Binding a DUF4440 domain with a helical minibinder

The site on this DUF4440 domain-containing protein poses a problem of mixed chemistry. Aromatic side chains, exposed backbone and acidic groups lie close together, and a helical binder must cover the nonpolar surface without leaving polar groups buried and unpaired. Every structure and binding outcome here comes from computation, not measurement.

Target sequence: MNSQDAEIVDEITRNYREQCDAVVGADVDALRGLLAENFTLTHMTGYLQPNAEWLDDIASGQMTYHSIRNVDISTDVRGDDVTLTARSHTHATIWGATGTWPLQLHITYAHTPTGWVAARIVASTW

Starting binder, 82 residues: SEETRELFQRLEELFPELFRLLRELKENPANGEEKISEIFQEILQLLFELNEQIEDPEEQRRLQEYHRMFRRMAKELQRLSQ

Modelled complex:
């Protein structure tokens, strides 16, 4: 891995950890800055949620992230294909239902003039 | 598939019951939210199980529609609880 790839790995790892802090803190302004304009999240239930709707749900309390305990974080930098996979135990209340899930996030990053931002998250269980 | 059909059928049974319970909560706030919470938990579980099995585009569109309905009902519960 060359030094440019290592800088990308550092940047997207920081982006992910800031996402975790932002969702737990319900800091939608911070979260918005970490995401592409056209960002989508596919929940482990299969719901495809656009950027603005996810932020609204966090702001309103419809999605409350109580805690995220990361177990494994891995990255893959192959030219323009920049991804991060995180496995966690996430305690959350989602549309009125509370649980703790073994959550896997596969995050695709996109490069912008201001840096790397998350363009798509696909959630599953591990 | 028979498994996805059964899961969708259970969702179709639960949503009318949830609508009814939310109306009853609005008319008589003394009614408990415990059964409503249990139904929300069951719906979320059914949506998860459906996602693991669905590969048909039409069933996927139905799944998305049920999520939108579920979201609206969760918002209504939040409004009624304030």
């Amino acid at each position: 891995m060359n030094s440019q790839d290592a800088e990308i790995v550092d940047e997207i790892t920081r982006n992910y950890r800031e996402q975790c802090d932002a969702v737990v803190g319900a800091d939608v302004d911070a979260l918005r800055g970490l995401l592409a304009e056209n960002f989508t999240l596919t929940h482990m239930t299969g719901y495809l949620q656009p950027n603005a709707e996810w932020l609204d749900d966090i702001a309103s309390g419809q999605m409350t992230y109580h805690s995220i305990r990361n177990v494994d974080i891995s990255t893959d930098v192959r030219g323009d294909d920049v991804t991060l996979t995180a496995r966690s135990h996430t305690h959350a209340t989602i549309w009125g239902a509370t649980g703790t899930w073994p959550l896997q996030l596969h995050i695709t990053y996109a490069h912008t003039p201001t840096g790397w931002v998350a363009a798509r998250i696909v959630a599953s269980t591990w | 598939s028979e498994e996805t059909r059964e899961l969708f059928q259970r969702l179709e049974e639960l949503f009318p019951e949830l609508f009814r319970l939310l109306r009853e909560l609005k008319e008589n706030p003394a009614n408990g939210e415990e059964k409503i919470s249990e139904i929300f938990q069951e719906i979320l579980q059914l949506l998860f199980e459906l996602n693991e099995q669905i590969e048909d585009p039409e069933e996927q569109r139905r799944l998305q529609e049920y999520h939108r309905m579920f979201r609206r009902m969760a918002k209504e519960l939040q409004r009624l609880s304030q």

The binder meets the site with its second and third helices. Each trial makes one mutation in the working design, the best so far. Mutated residues belong to the binder, and their contact partners to the target.

Trial 1. E52D shortens Glu52, a second-helix residue with no persistent target contact. The modeled complex suggests that the mutation loosens binding, and it is set aside. Asp52 also lacks a lasting partner, while the binder's Arg71 gains packing against Asp57. The contacts do not explain the loss, though aspartate's lower helix propensity may contribute.

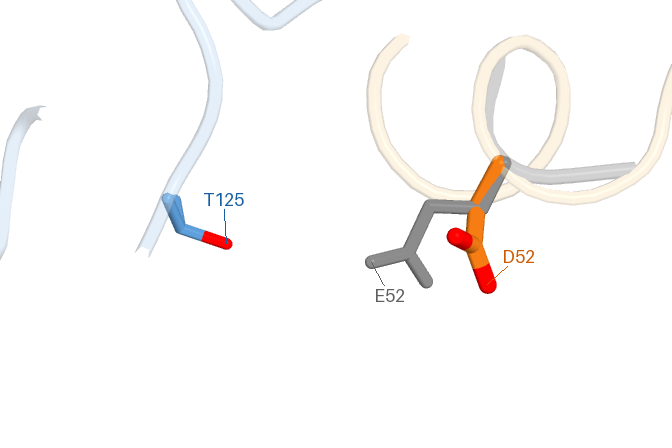
E52D near the target's Thr125, with the old side chain in gray, the new one in orange and the target in blue. The close-ups each come from a single predicted structure, whose polar contacts are dashed; the description keeps to bonds found in a majority of the models.

Trial 2. F48H replaces Phe48, which lies against Met44 and Thr125 from the second helix. With this mutation, predicted affinity slips, so phenylalanine stays. His48 keeps those partners and hydrogen-bonds to the Met44 backbone, but the binder's Gln64 loses its bond to the Leu48 backbone and its Arg68 leaves Tyr47. The patch probably suits a nonpolar ring better than a polar one.

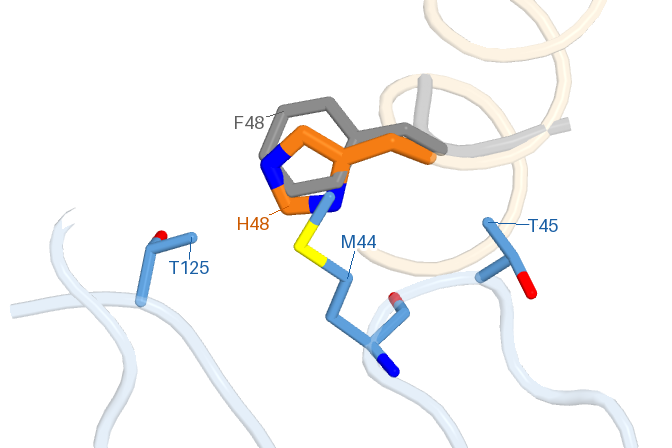
F48H beside the target's Met44, Thr45 and Thr125.

Trial 3. K75I removes the charge of Lys75, which rests against Gln62 from the third helix. Of the two designs, the better predicted binder is the variant, which becomes the working design. Ile75 still touches Gln62, and the backbone of the binder's Ala74 now hydrogen-bonds to that glutamine. Arg71 gains packing on Asp57, while Phe40 loses Trp95. A compact nonpolar side chain may seat Gln62 better than a flexible lysine that forms no salt bridge to the target.

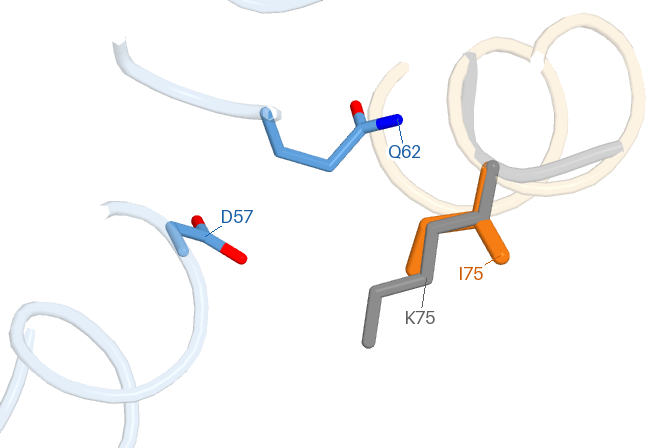
K75I with the target's Asp57 and Gln62.

Trial 4. Q78M alters Gln78, near the end of the third helix, whose amide hydrogen-bonds to Gln62 and the Ser60 backbone. The prediction flags the variant as probably much looser than the working design, and it is dropped. Met78 lies against Gly61 and Gln62 without hydrogen bonding. Similar length apparently cannot replace an amide at this polar edge.

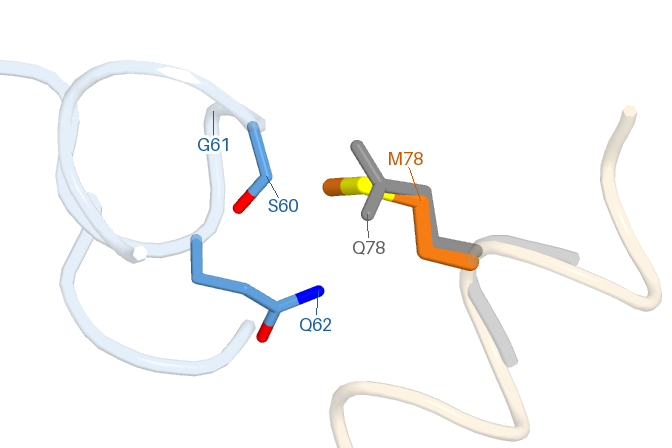
Q78M with the target's Ser60, Gly61 and Gln62.

Trial 5. R71K exchanges one cation for another in the middle of the third helix, where Arg71 packs against Glu53, Asp57 and Trp95 and forms salt bridges with the acids. The model suggests that binding loosens greatly, so arginine is retained. Lys71 keeps the salt bridges and touches Tyr47 and Trp95, but no longer packs against the acids. The binder's Gln64 also loses its bond to Leu48, and Arg68 its contact with Tyr47. Charge alone seems insufficient without the broad, flat guanidinium group.

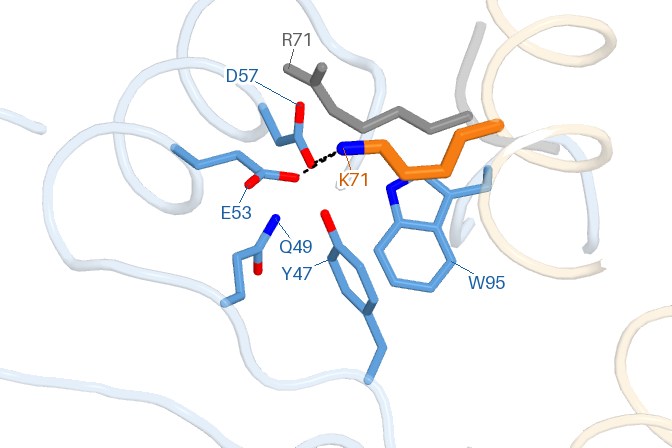
R71K among the target's Tyr47, Gln49, Glu53, Asp57 and Trp95.

Trial 6. A74Y enlarges Ala74, a third-helix residue that touches Trp95 and bonds through its backbone to Gln62. Here computed affinity falls steeply, and alanine stays. Tyr74 contacts Gln62, Trp95 and Gly96 and hydrogen-bonds to the Gly96 backbone, but the bond to Gln62 disappears. The binder's Phe40, Leu44 and Arg71 lose packing on Gly96, Trp101 and Asp57, respectively. The ring probably wedges apart surfaces that alanine allows to meet.

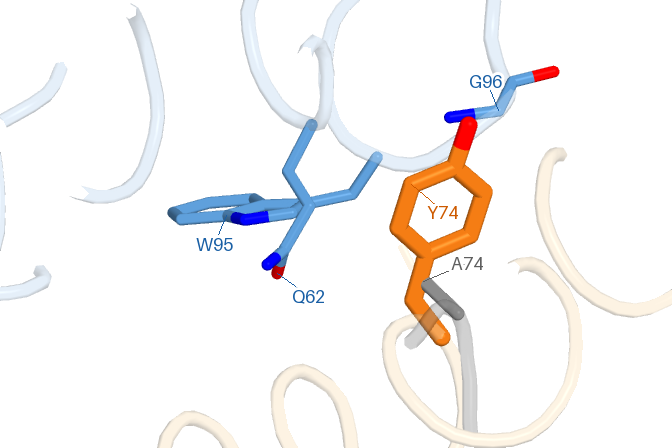
A74Y beside the target's Gln62, Trp95 and Gly96.

Trial 7. R71N puts a short, neutral amide in place of the arginine that spans Glu53, Asp57 and Trp95. Between the variant and the working design, the prediction favors the working design by a wide margin. Asn71 touches only Trp95, and the binder's Leu44 shifts from Trp101 to Thr45. Asparagine presumably lacks both the reach and the charge to engage the acids.

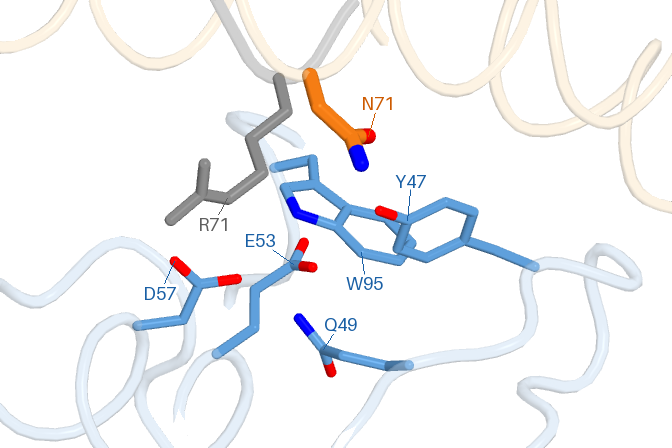
R71N among the target's Tyr47, Gln49, Glu53, Asp57 and Trp95.

Trial 8. Q41R lengthens and charges Gln41, which sits against Ala97 from the second helix. The variant is flagged in the model as probably looser, and is not kept. Arg41 only grazes Ala97, and the binder's Leu44 loses Trp101. A long cation may fit poorly against this small, uncharged partner.

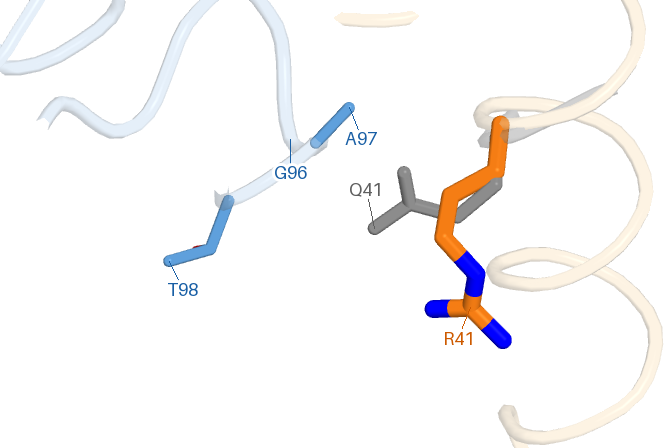
Q41R beside the target's Gly96, Ala97 and Thr98.

Trial 9. R71M offers a long, uncharged chain where Arg71 meets Trp95 and pairs with Glu53 and Asp57. The modeled complex points to much looser binding, and the working design stands. Met71 rests on Tyr47 and Trp95, but the salt bridges vanish, as does the bond from the binder's Gln64 to the Leu48 backbone. Covering the aromatic rings appears not to compensate for abandoning the acids.

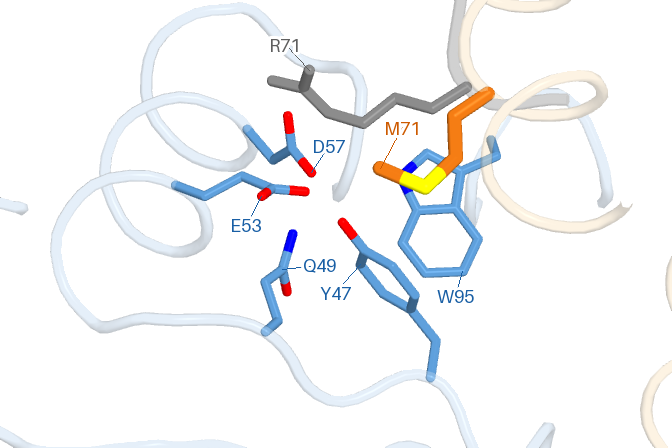
R71M among the target's Tyr47, Gln49, Glu53, Asp57 and Trp95.

Trial 10. R71A cuts the same arginine back to a methyl group, removing the atoms that reach the acids and extend along Trp95. Predicted affinity drops sharply, and the mutation is discarded. The variant cannot be placed reliably on the target, so its contacts are unknown. Together, the substitutions here suggest a need for arginine's length, charge and shape at once.

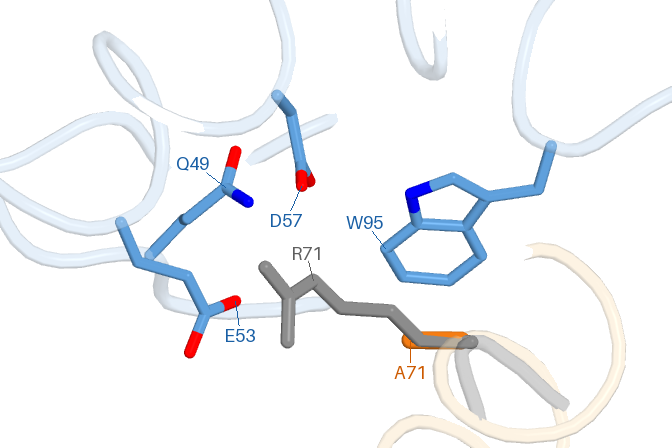
R71A, superimposed on the working design's pose, with the target's Gln49, Glu53, Asp57 and Trp95.

Trial 11. L47V shortens Leu47, which meets Thr45 from the second helix. Of the pair, the working design is by far the better predicted binder and is retained. Val47 still touches Thr45, but the binder's Phe40 loses Gly96 and its Leu44 loses Trp101. Valine branches close to the backbone and is less suited to helices, so it may disturb how this whole helix sits.

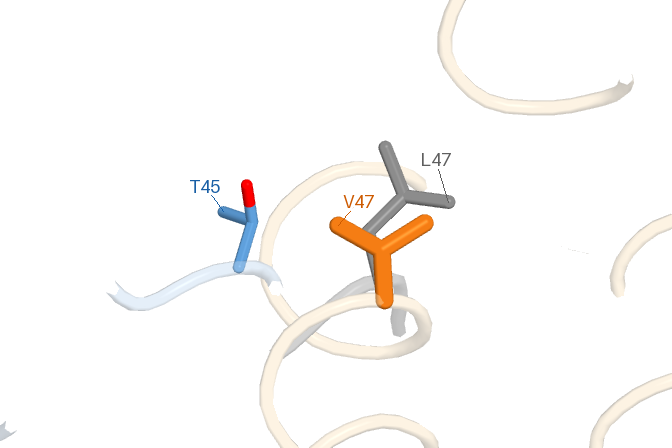
L47V against the target's Thr45.

Trial 12. R68K changes Arg68, a third-helix residue lying against Tyr47. The prediction marks the variant as probably indistinguishable from the working design, which stays as it is. Lys68 makes the same contact. Unlike position 71, this one seems adequately served by either long cationic chain.

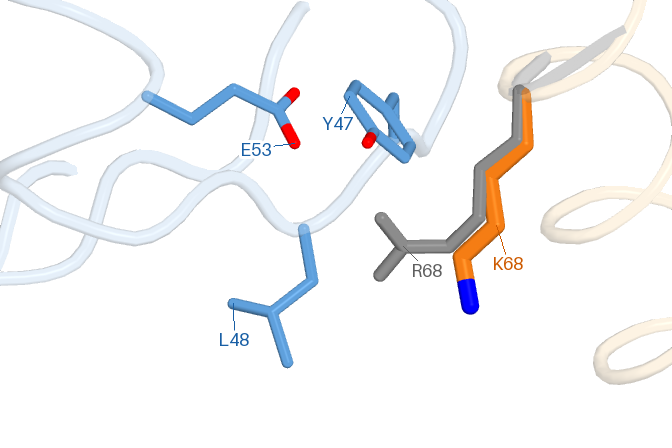
R68K with the target's Tyr47, Leu48 and Glu53.

Trial 13. F40A removes the ring of Phe40, which touches Gly96 from the second helix. The model suggests essentially unchanged binding, and the mutation is not adopted. Ala40 contacts Gly96 and Ala97, while the binder's Leu44 gains Thr45. The ring may contribute little, or closer packing may offset its removal.

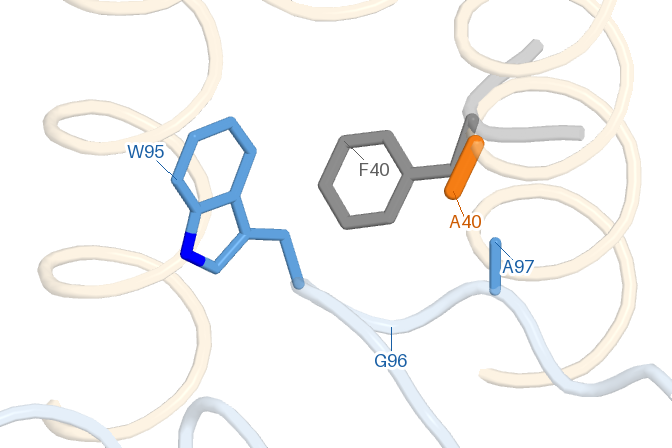
F40A beside the target's Trp95, Gly96 and Ala97.

Trial 14. F70W enlarges Phe70, which packs against Trp95 from the third helix. With this mutation, predicted affinity climbs, and the variant becomes the working design. Trp70 keeps the packing and hydrogen-bonds to the Trp95 backbone. The binder's Gln41 regains a bond to the Thr98 backbone seen in the starting design, and Leu63 meets Gly46. The indole probably helps by adding an NH donor while preserving aromatic contact.

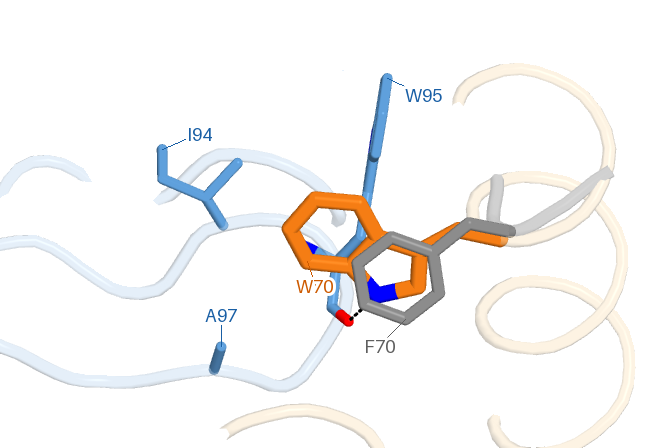
F70W with the target's Ile94, Trp95 and Ala97.

Trial 15. Q41N shortens Gln41, which now touches Ala97 and bonds to the Thr98 backbone. Neither design emerges as the better predicted binder, so glutamine remains. Asn41 preserves these interactions, and the binder's Phe40 gains Ala97. A neutral amide of either length appears to fit where arginine does not.

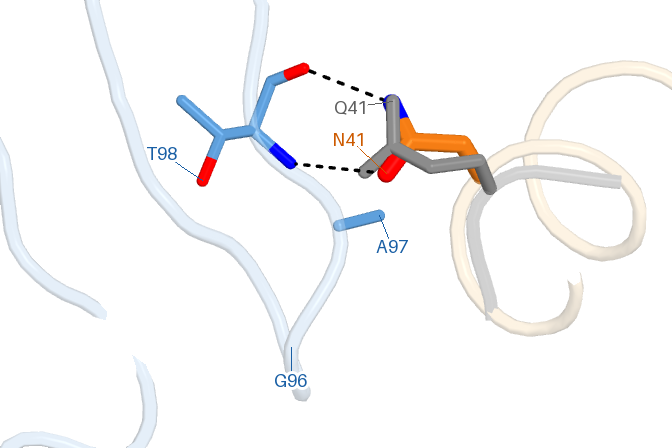
Q41N beside the target's Gly96, Ala97 and Thr98.

Trial 16. F48D introduces a carboxylate where Phe48 covers Met44 and Thr125. The computation flags the variant as probably far looser, and it is left behind. No dependable bound arrangement emerges, so no new contacts can be described. As with histidine, the likely cost is lost nonpolar surface, here compounded by a charge that resists burial.

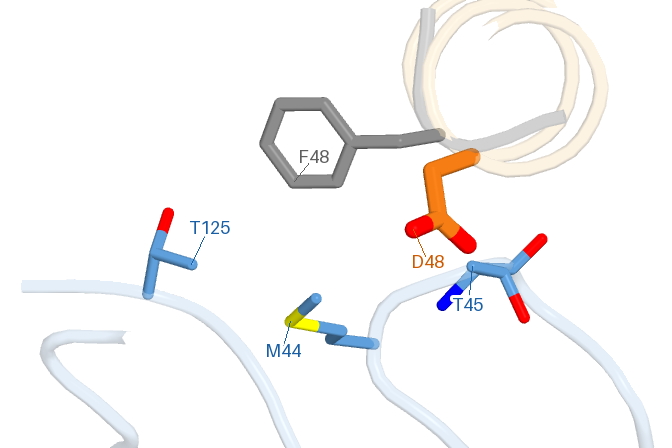
F48D, superimposed on the working design's pose, with the target's Met44, Thr45 and Thr125.

The best design overall carries K75I and F70W. It is predicted to bind far better than the starting design, and its interface is modeled with confidence.

Final binder: SEETRELFQRLEELFPELFRLLRELKENPANGEEKISEIFQEILQLLFELNEQIEDPEEQRRLQEYHRMWRRMAIELQRLSQ

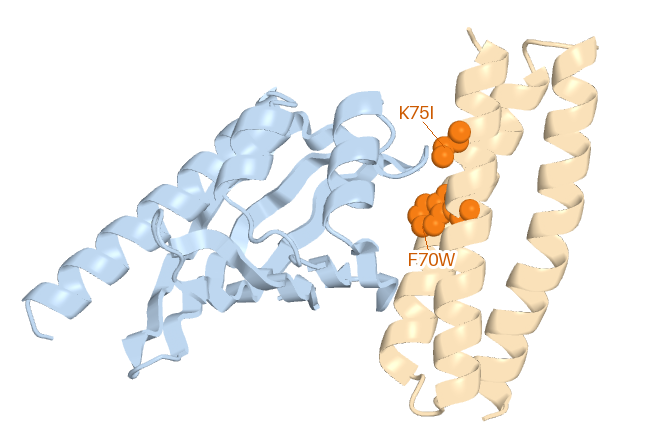
The final complex, with the target in pale blue, the binder in pale orange and the side chains changed by K75I and F70W as orange spheres.

For this target, the predictions favor arginine at binder position 71 to engage Glu53, Asp57 and Trp95. Around Trp95 they also favor tryptophan at 70, for packing and a backbone hydrogen bond, and a small residue at 74. Near Gln62 they prefer isoleucine at 75 and a hydrogen-bonding glutamine at 78. On the second helix they favor a nonpolar ring at 48 over Met44 and Thr125, leucine at 47 and a neutral amide at 41. The binder's Asn51, Gln64 and His67 hydrogen-bond along the target's Met44 to Leu48 stretch, though their importance is untested. Position 40 tolerates alanine, and 68 lysine.

The predictions disfavor every replacement tried for Arg71, even lysine, along with bulk at 74, polarity at 48, methionine at 78, valine at 47, arginine at 41 and aspartate at 52. A new hydrogen bond appears worthwhile only when the surrounding fit survives.